A nanobody against a helical face of a Dabb family protein

A binder that covers a patch of helical surface has to bury greasy side chains without stranding the charged ones beside them. That was the problem posed by this Dabb family protein from an unclassified Aureispira, where aromatic and small nonpolar residues lay among lysine and glutamate. All structures and outcomes here were computed rather than measured, and real binding may differ.

Target sequence: MGCKLEKMLRHIVLFKIFDPEHNIPKAMAFFYTLPEIEEVQHFSLQQDQDSILLYTEFESKAALKIYLEHDIHTEVKRNTERLIEEKKIFDF

Starting nanobody sequence: EVQLVESGGGLVQAGGSLRLSCVASGIDSFDGLTAWYRQPPGNERDWVATIWGSIRRYADSVKGRFTVSRDNAKNTLYLQMNSLEPEDTATYYCWDSDRDIWGQGTLVTVSS

Computed backbone of the complex, before any changes:
């Protein structure tokens, strides 16, 4: 029997930011609080010109759901949504 | 009028320590996310540390060397900087997210 290693769920979001010179630093400050959510197994942020790439990993779709519904995530979303022009989500 | 005023910057040798203060006036308290940033000469403003309720977060480049804290009675945000390196040279700013205001900055110069 082949042992299949449990695959982490990758949740990747590319944000395009309005007025990026002023707003990327603000969004980053909030996004950097997301690793406080226990379900986040890996976390990184990268920025380029007008965009932020948010990379997260989770043990399961259930863990991702808990993260998305977490109070911290809700507060980050509420404080950053007006800064975001566009977002693209990639789960795999 | 709401203002943030940073202080505590100066010239320090590598390996040294400084404590920065950010005093808020015209507000009752820091209620939301507050943060320290730094801007090296000729570069963009980079995130350094965040305090939000009980949450404290640090940029990888300063983790273990810098500590952010808040004294609500004095309406003051602090950044304790230890083991300073020349690459820490920058103007340091505090930011209040609720009011979207910045201080004027305090210059830290770390000599080798």

Numbering runs sequentially along each chain and follows no antibody scheme. In the starting model, the nanobody's L33, W52, W95 and S97 gathered around target F30, while framework Y37 and W47 lay against target P25, A29 and Y32. Binder I55 and R57 met target E36, and binder D100 met target K26. Each design was built on, and compared with, the best one so far, called the reference.

The first design combined I55V in CDR2 with D100W in CDR3, and the modelled interface deteriorated sharply. The shorter valine kept target E36 but no longer reached T33 or I72. Tryptophan spread over target K26, R82 and L83 at the cost of the salt bridge to K26, so the wider coverage apparently did not repay the losses.

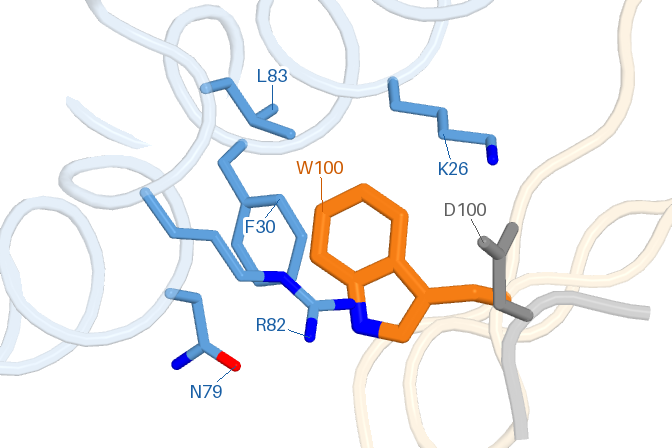
D100W is shown near target K26, R82 and L83, with the old side chain gray, the new one orange and target residues blue. Here and below, any dashes link polar atoms that lie close in one sampled model; the description keeps to bonds found in a majority of the models.

With R56Q and R57Y, both in CDR2, the design scored far below the reference. R56 had only grazed target E36, whereas R57 had formed a salt bridge with it, rested on P35 and hydrogen-bonded to the Y32 backbone. Tyrosine cannot supply that charge, although the variant could not be placed reliably enough to see what it did instead.

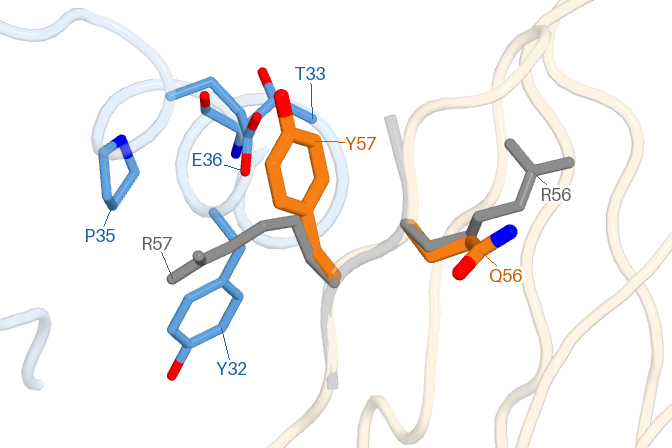
R57Y and R56Q are laid onto the earlier design's pose, beside target Y32, P35 and E36.

R56T with R57Q also brought a large deterioration. Threonine brushed target E36 much as arginine had. Glutamine hydrogen-bonded to E36, but the salt bridge and the contacts with target Y32 and P35 were gone. Removing both positive charges beside a glutamate may have contributed.

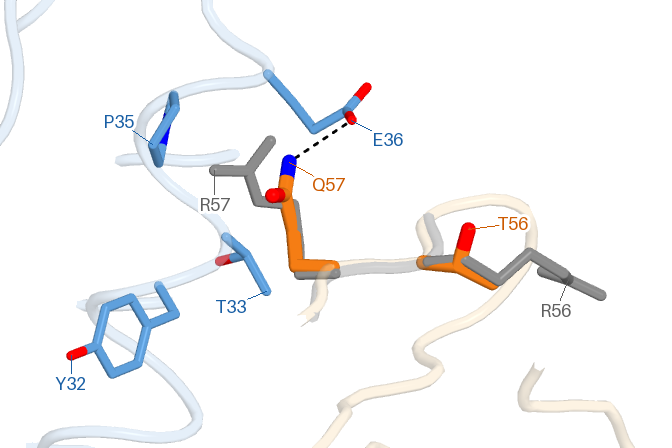
R57Q and R56T are shown with target Y32, P35 and E36.

The next design, L33F in CDR1 with D100N, fell far below the reference. Phenylalanine kept leucine's contacts with target A29 and F30 and added target T33, which binder I55 ceased to touch. Neutral asparagine gave up the salt bridge and hardly met target K26, offering neither a countercharge nor much nonpolar surface.

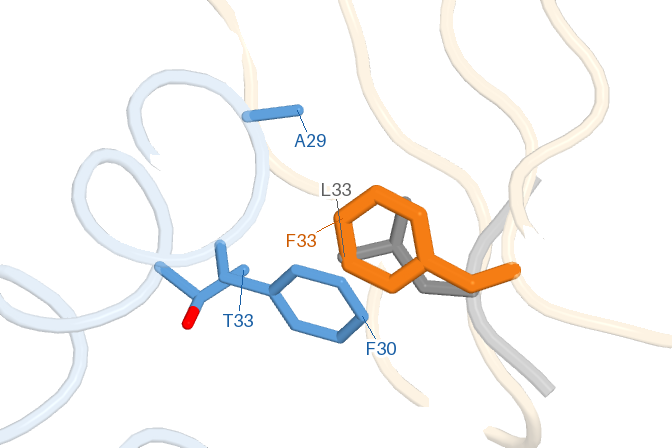
L33F is shown with target A29, F30 and T33.

T50S and I55L, a pair of conservative CDR2 replacements, scored below the reference. Position 50 had been only marginally in contact and remained so. Leucine retained target E36 and I72 but lost T33, suggesting that isoleucine's branch near the backbone fitted this spot better.

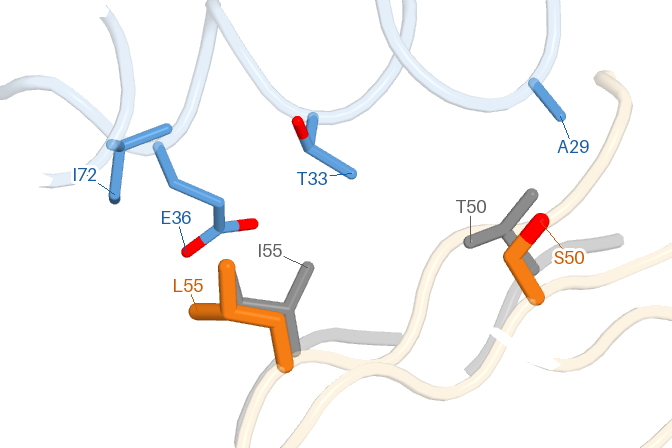
I55L and T50S are shown with target A29, T33, E36 and I72.

When W52F in CDR2 was paired with W95D in CDR3, the modelled interface deteriorated greatly, and no dependable pose emerged. W52 had covered target F30, T33, E75 and V76, and W95 had lain against K26 and F30. Shrinking one ring and exchanging the other for a carboxylate probably removed too much cover from F30.

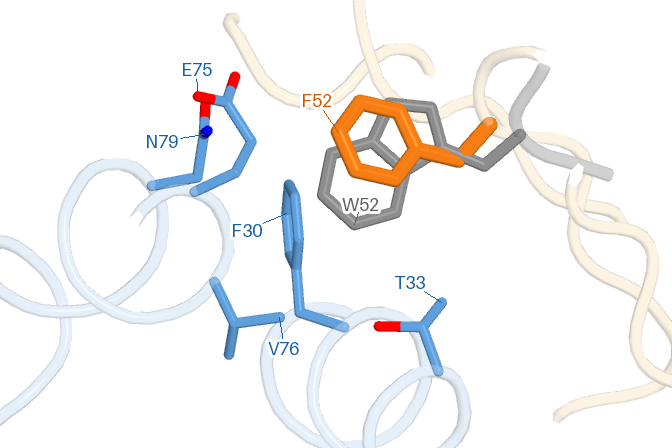
W52F is shown with target F30, T33, E75 and V76.

T50N with R57Y scored far below the reference. The lightly engaged threonine became more polar, and the arginine that had paired with target E36 became a neutral ring. The model left the nanobody's placement uncertain, so neither new side chain could be assigned contacts.

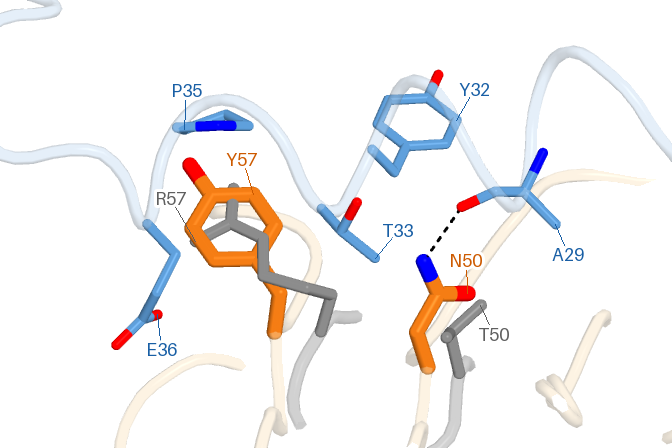
R57Y and T50N are shown with target A29, Y32, P35 and E36.

W95Y and D100I, both in CDR3, improved the modelled interface. Tyrosine left target F30, lay against P25 and K26, and hydrogen-bonded to the K26 backbone. Isoleucine packed on K26 without a salt bridge, which is reasonable because most of a lysine side chain is hydrocarbon. The backbone of binder S97 also gained a hydrogen bond to K26, and binder W102 reached P25, while W47 lost target A29. The pair was carried forward together as the new reference.

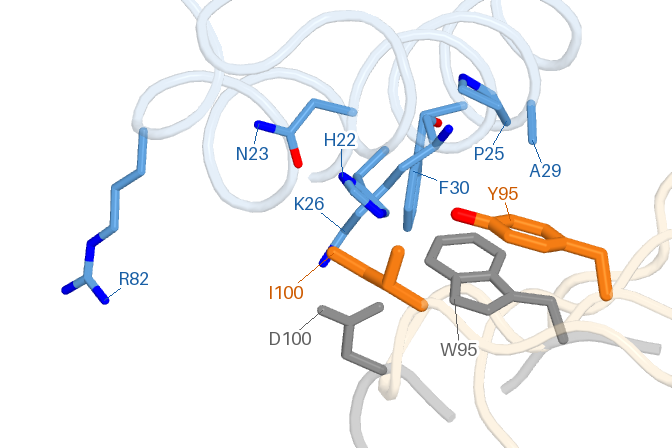
W95Y and D100I are shown with target P25, K26 and F30.

Against that reference, T50I with I55L scored lower. Isoleucine at 50 made real contact with target A29 and Y32, where threonine had been peripheral, but leucine at 55 again let go of target T33. That recurring loss cast suspicion on I55L, although it was never tested alone.

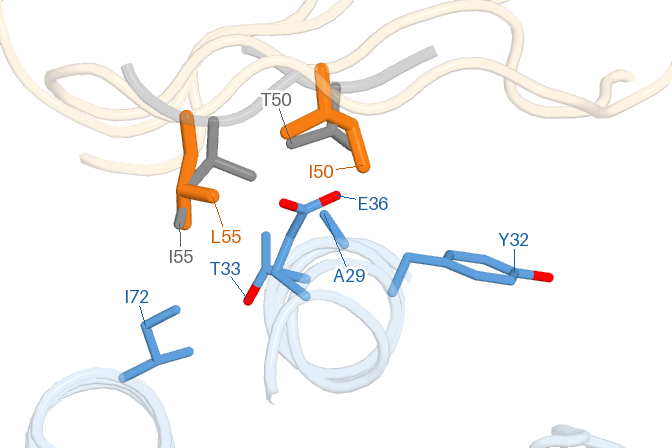
I55L and T50I are shown with target A29, Y32, T33 and I72.

A steep deterioration followed R57S with Y95N. Serine kept the hydrogen bond to the target's Y32 backbone but was too short for P35 and E36. Asparagine made no lasting contact where tyrosine had covered P25 and K26. The hydrogen bonds from binder Y37 and S97 vanished too, as though that side of the interface had loosened.

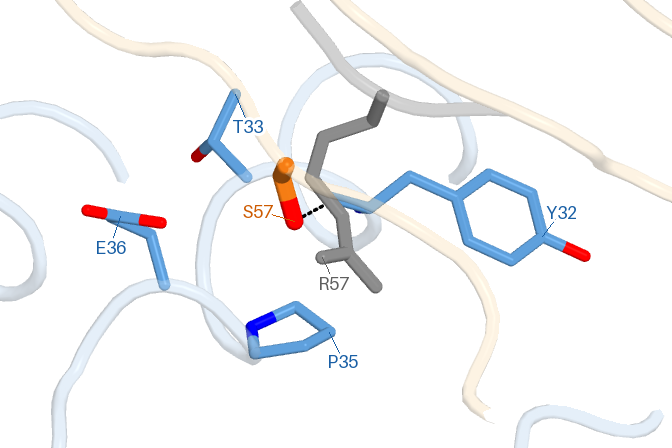
R57S is shown with target Y32, T33, P35 and E36.

Y95W with R99E, both in CDR3, scored far below the reference. The restored tryptophan touched target P25, K26 and A29 but lacked tyrosine's hydrogen bond to the K26 backbone. Position 99 had no stable contact with either charge. These modest differences did not readily explain so large a fall.

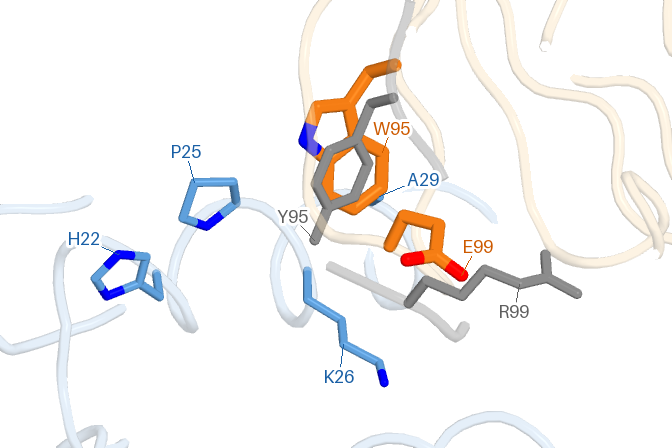
Y95W and R99E are shown with target P25, K26 and A29.

Combining R57Q with Y95W made the modelled interface deteriorate severely. The design removed the charge facing target E36 and put a bulkier ring where tyrosine had fitted against P25 and K26. Its pose was too uncertain to show which mattered more.

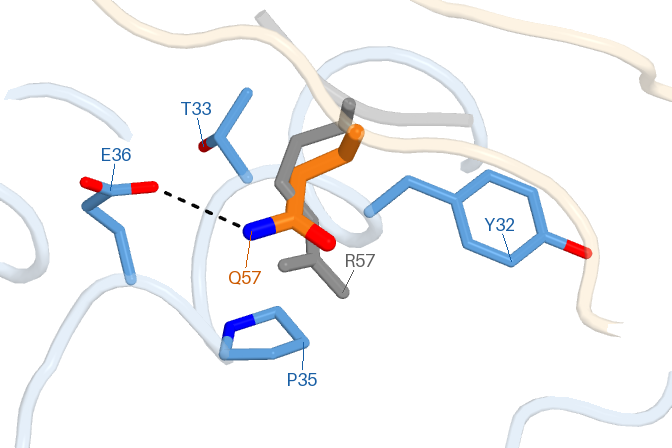
R57Q is shown with target Y32, T33, P35 and E36.

The design carrying L33F and W52R came out far below the reference, without a trustworthy pose. Both original side chains had rested on target F30. Arginine might in principle have paired with nearby target E75, but a flexible, charged chain was probably a poor substitute for a ring over F30.

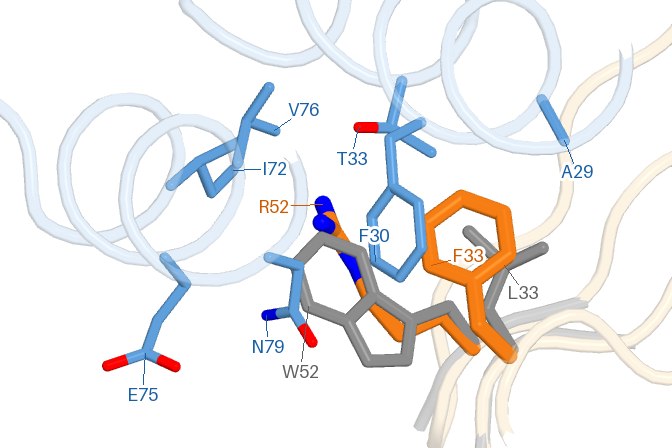
W52R and L33F are laid onto the earlier design's pose, near target A29, F30 and E75.

With L33Q and I100V, the modelled interface deteriorated markedly. Glutamine kept target A29 and F30 and even hydrogen-bonded to the F30 backbone, while valine still touched K26. However, binder S97 lost its hydrogen bond to K26, and burying an amide in leucine's nonpolar niche may have cost more than the new bond returned.

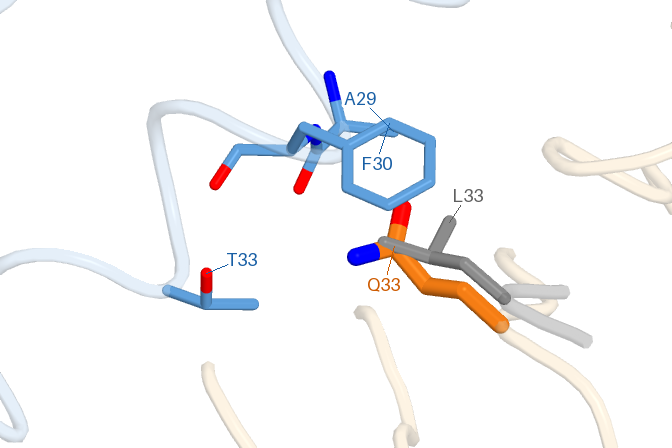
L33Q is shown with target A29, F30 and T33.

R57Y together with Y95D scored far below the reference. The model could not settle on a placement. The replacements took away both the salt bridge to target E36 and the ring against P25 and K26, and an aspartate near that lysine was evidently not enough to compensate.

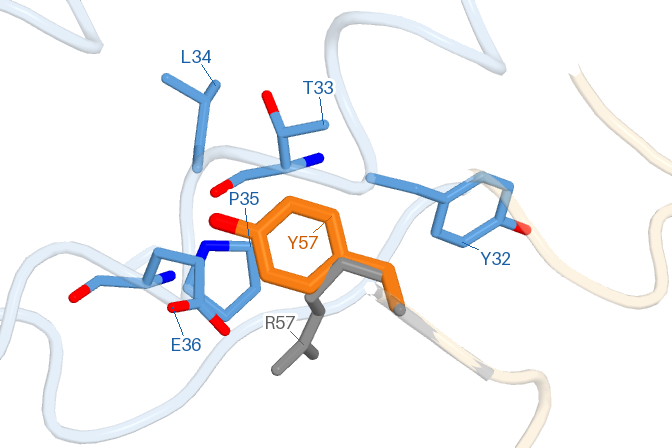
R57Y is laid onto the earlier design's pose, beside target Y32, P35 and E36.

T34H in CDR1 with R57Q left the modelled interface essentially unchanged, and the reference was kept. Position 34 made no persistent contact before or after. Glutamine packed on target Y32 and hydrogen-bonded to E36 in place of the salt bridge. Arginine was therefore dispensable in this setting, and the earlier falls involving R57Q could not simply be blamed on its lost charge.

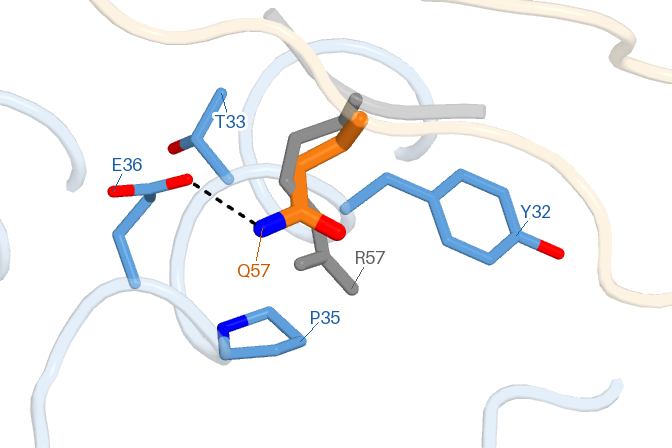
R57Q is shown beside target Y32, P35 and E36.

W52N with R57M produced a large deterioration. Asparagine hydrogen-bonded to target E75 but abandoned F30, T33 and V76. Methionine lay on target Y32 and P35 with no polar group suited to E36, which binder I55 also stopped touching. The bond to E75 seemed small compensation for these losses.

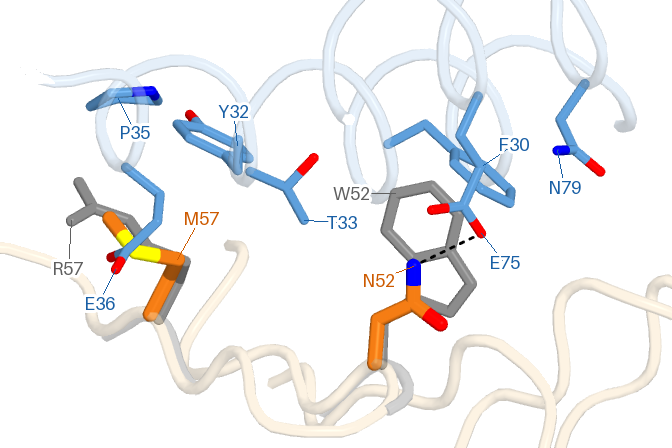
R57M and W52N are shown with target F30, Y32, E36 and E75.

W52Y and Y95F scored above the reference. Tyrosine at 52 gave up target T33 and V76, but kept a ring on F30 while hydrogen-bonding to E75, doing both jobs where asparagine had done one. Phenylalanine at 95 stayed on target P25 and K26 without the backbone hydrogen bond, so that bond was not essential. Binder S97 also gained packing on K26. Both replacements entered the new reference, with their separate contributions unresolved.

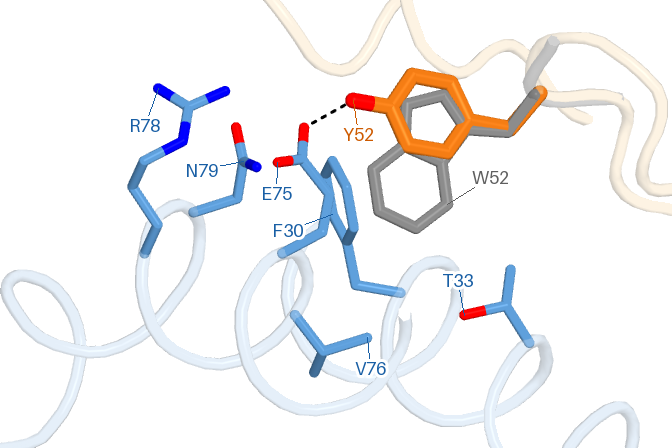
W52Y is shown with target F30, T33, E75 and V76.

L33F with F95L scored far below that reference and yielded no reliable pose. It enlarged the side chain against target A29 and F30 and removed the ring from P25 and K26. Crowding at the first site or poorer cover at the second could account for the result.

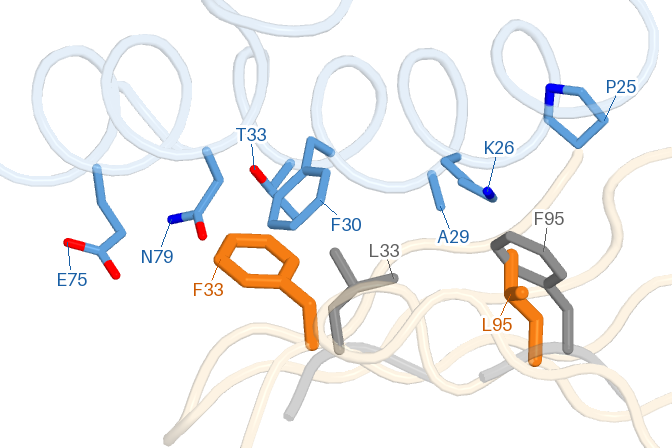
L33F and F95L are shown with target P25, K26, A29 and F30.

The best design overall was thus the one that introduced W52Y and Y95F. It differed from the start by W52Y, W95F and D100I, scored far above it, and had a confidently predicted interface.

Final nanobody sequence: EVQLVESGGGLVQAGGSLRLSCVASGIDSFDGLTAWYRQPPGNERDWVATIYGSIRRYADSVKGRFTVSRDNAKNTLYLQMNSLEPEDTATYYCFDSDRIIWGQGTLVTVSS

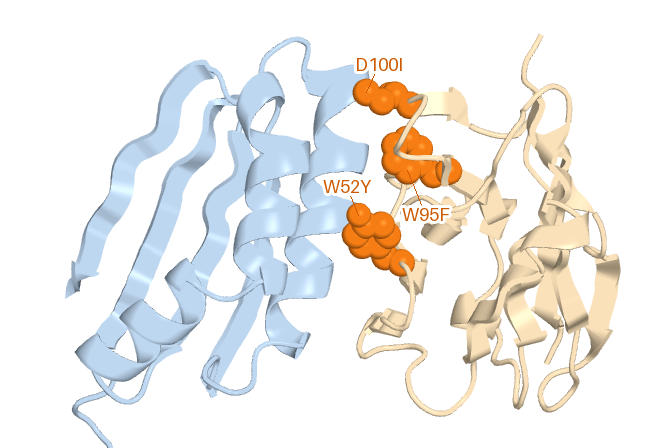
The whole final complex is shown with the target pale blue, the binder pale orange and the side chains that differ from the start as orange spheres.

For this target, the predictions favored nonpolar cover over P25, K26, A29 and F30, with polar partners for the flanking glutamates. On the binder, that meant leucine at 33 and an aromatic ring at 52, best seen as a tyrosine spanning target F30 and E75. It also meant a ring at 95, phenylalanine or tyrosine, against target P25 and K26. Isoleucine at 100 lay on target K26 and, in the final model, H22, supported by binder S97. Isoleucine at 55 reached target T33, E36 and I72, and position 57 favored a long hydrogen-bond donor for E36, arginine or in one setting glutamine. Framework Y37, W47 and W102 completed the contact with target P25 and Y32.

The predictions disfavored nonaromatic residues at binder positions 52 and 95, phenylalanine or glutamine at 33, valine or leucine at 55, and tyrosine, serine or methionine at 57. Because every replacement came with a partner, these are patterns across designs, and none is an isolated effect.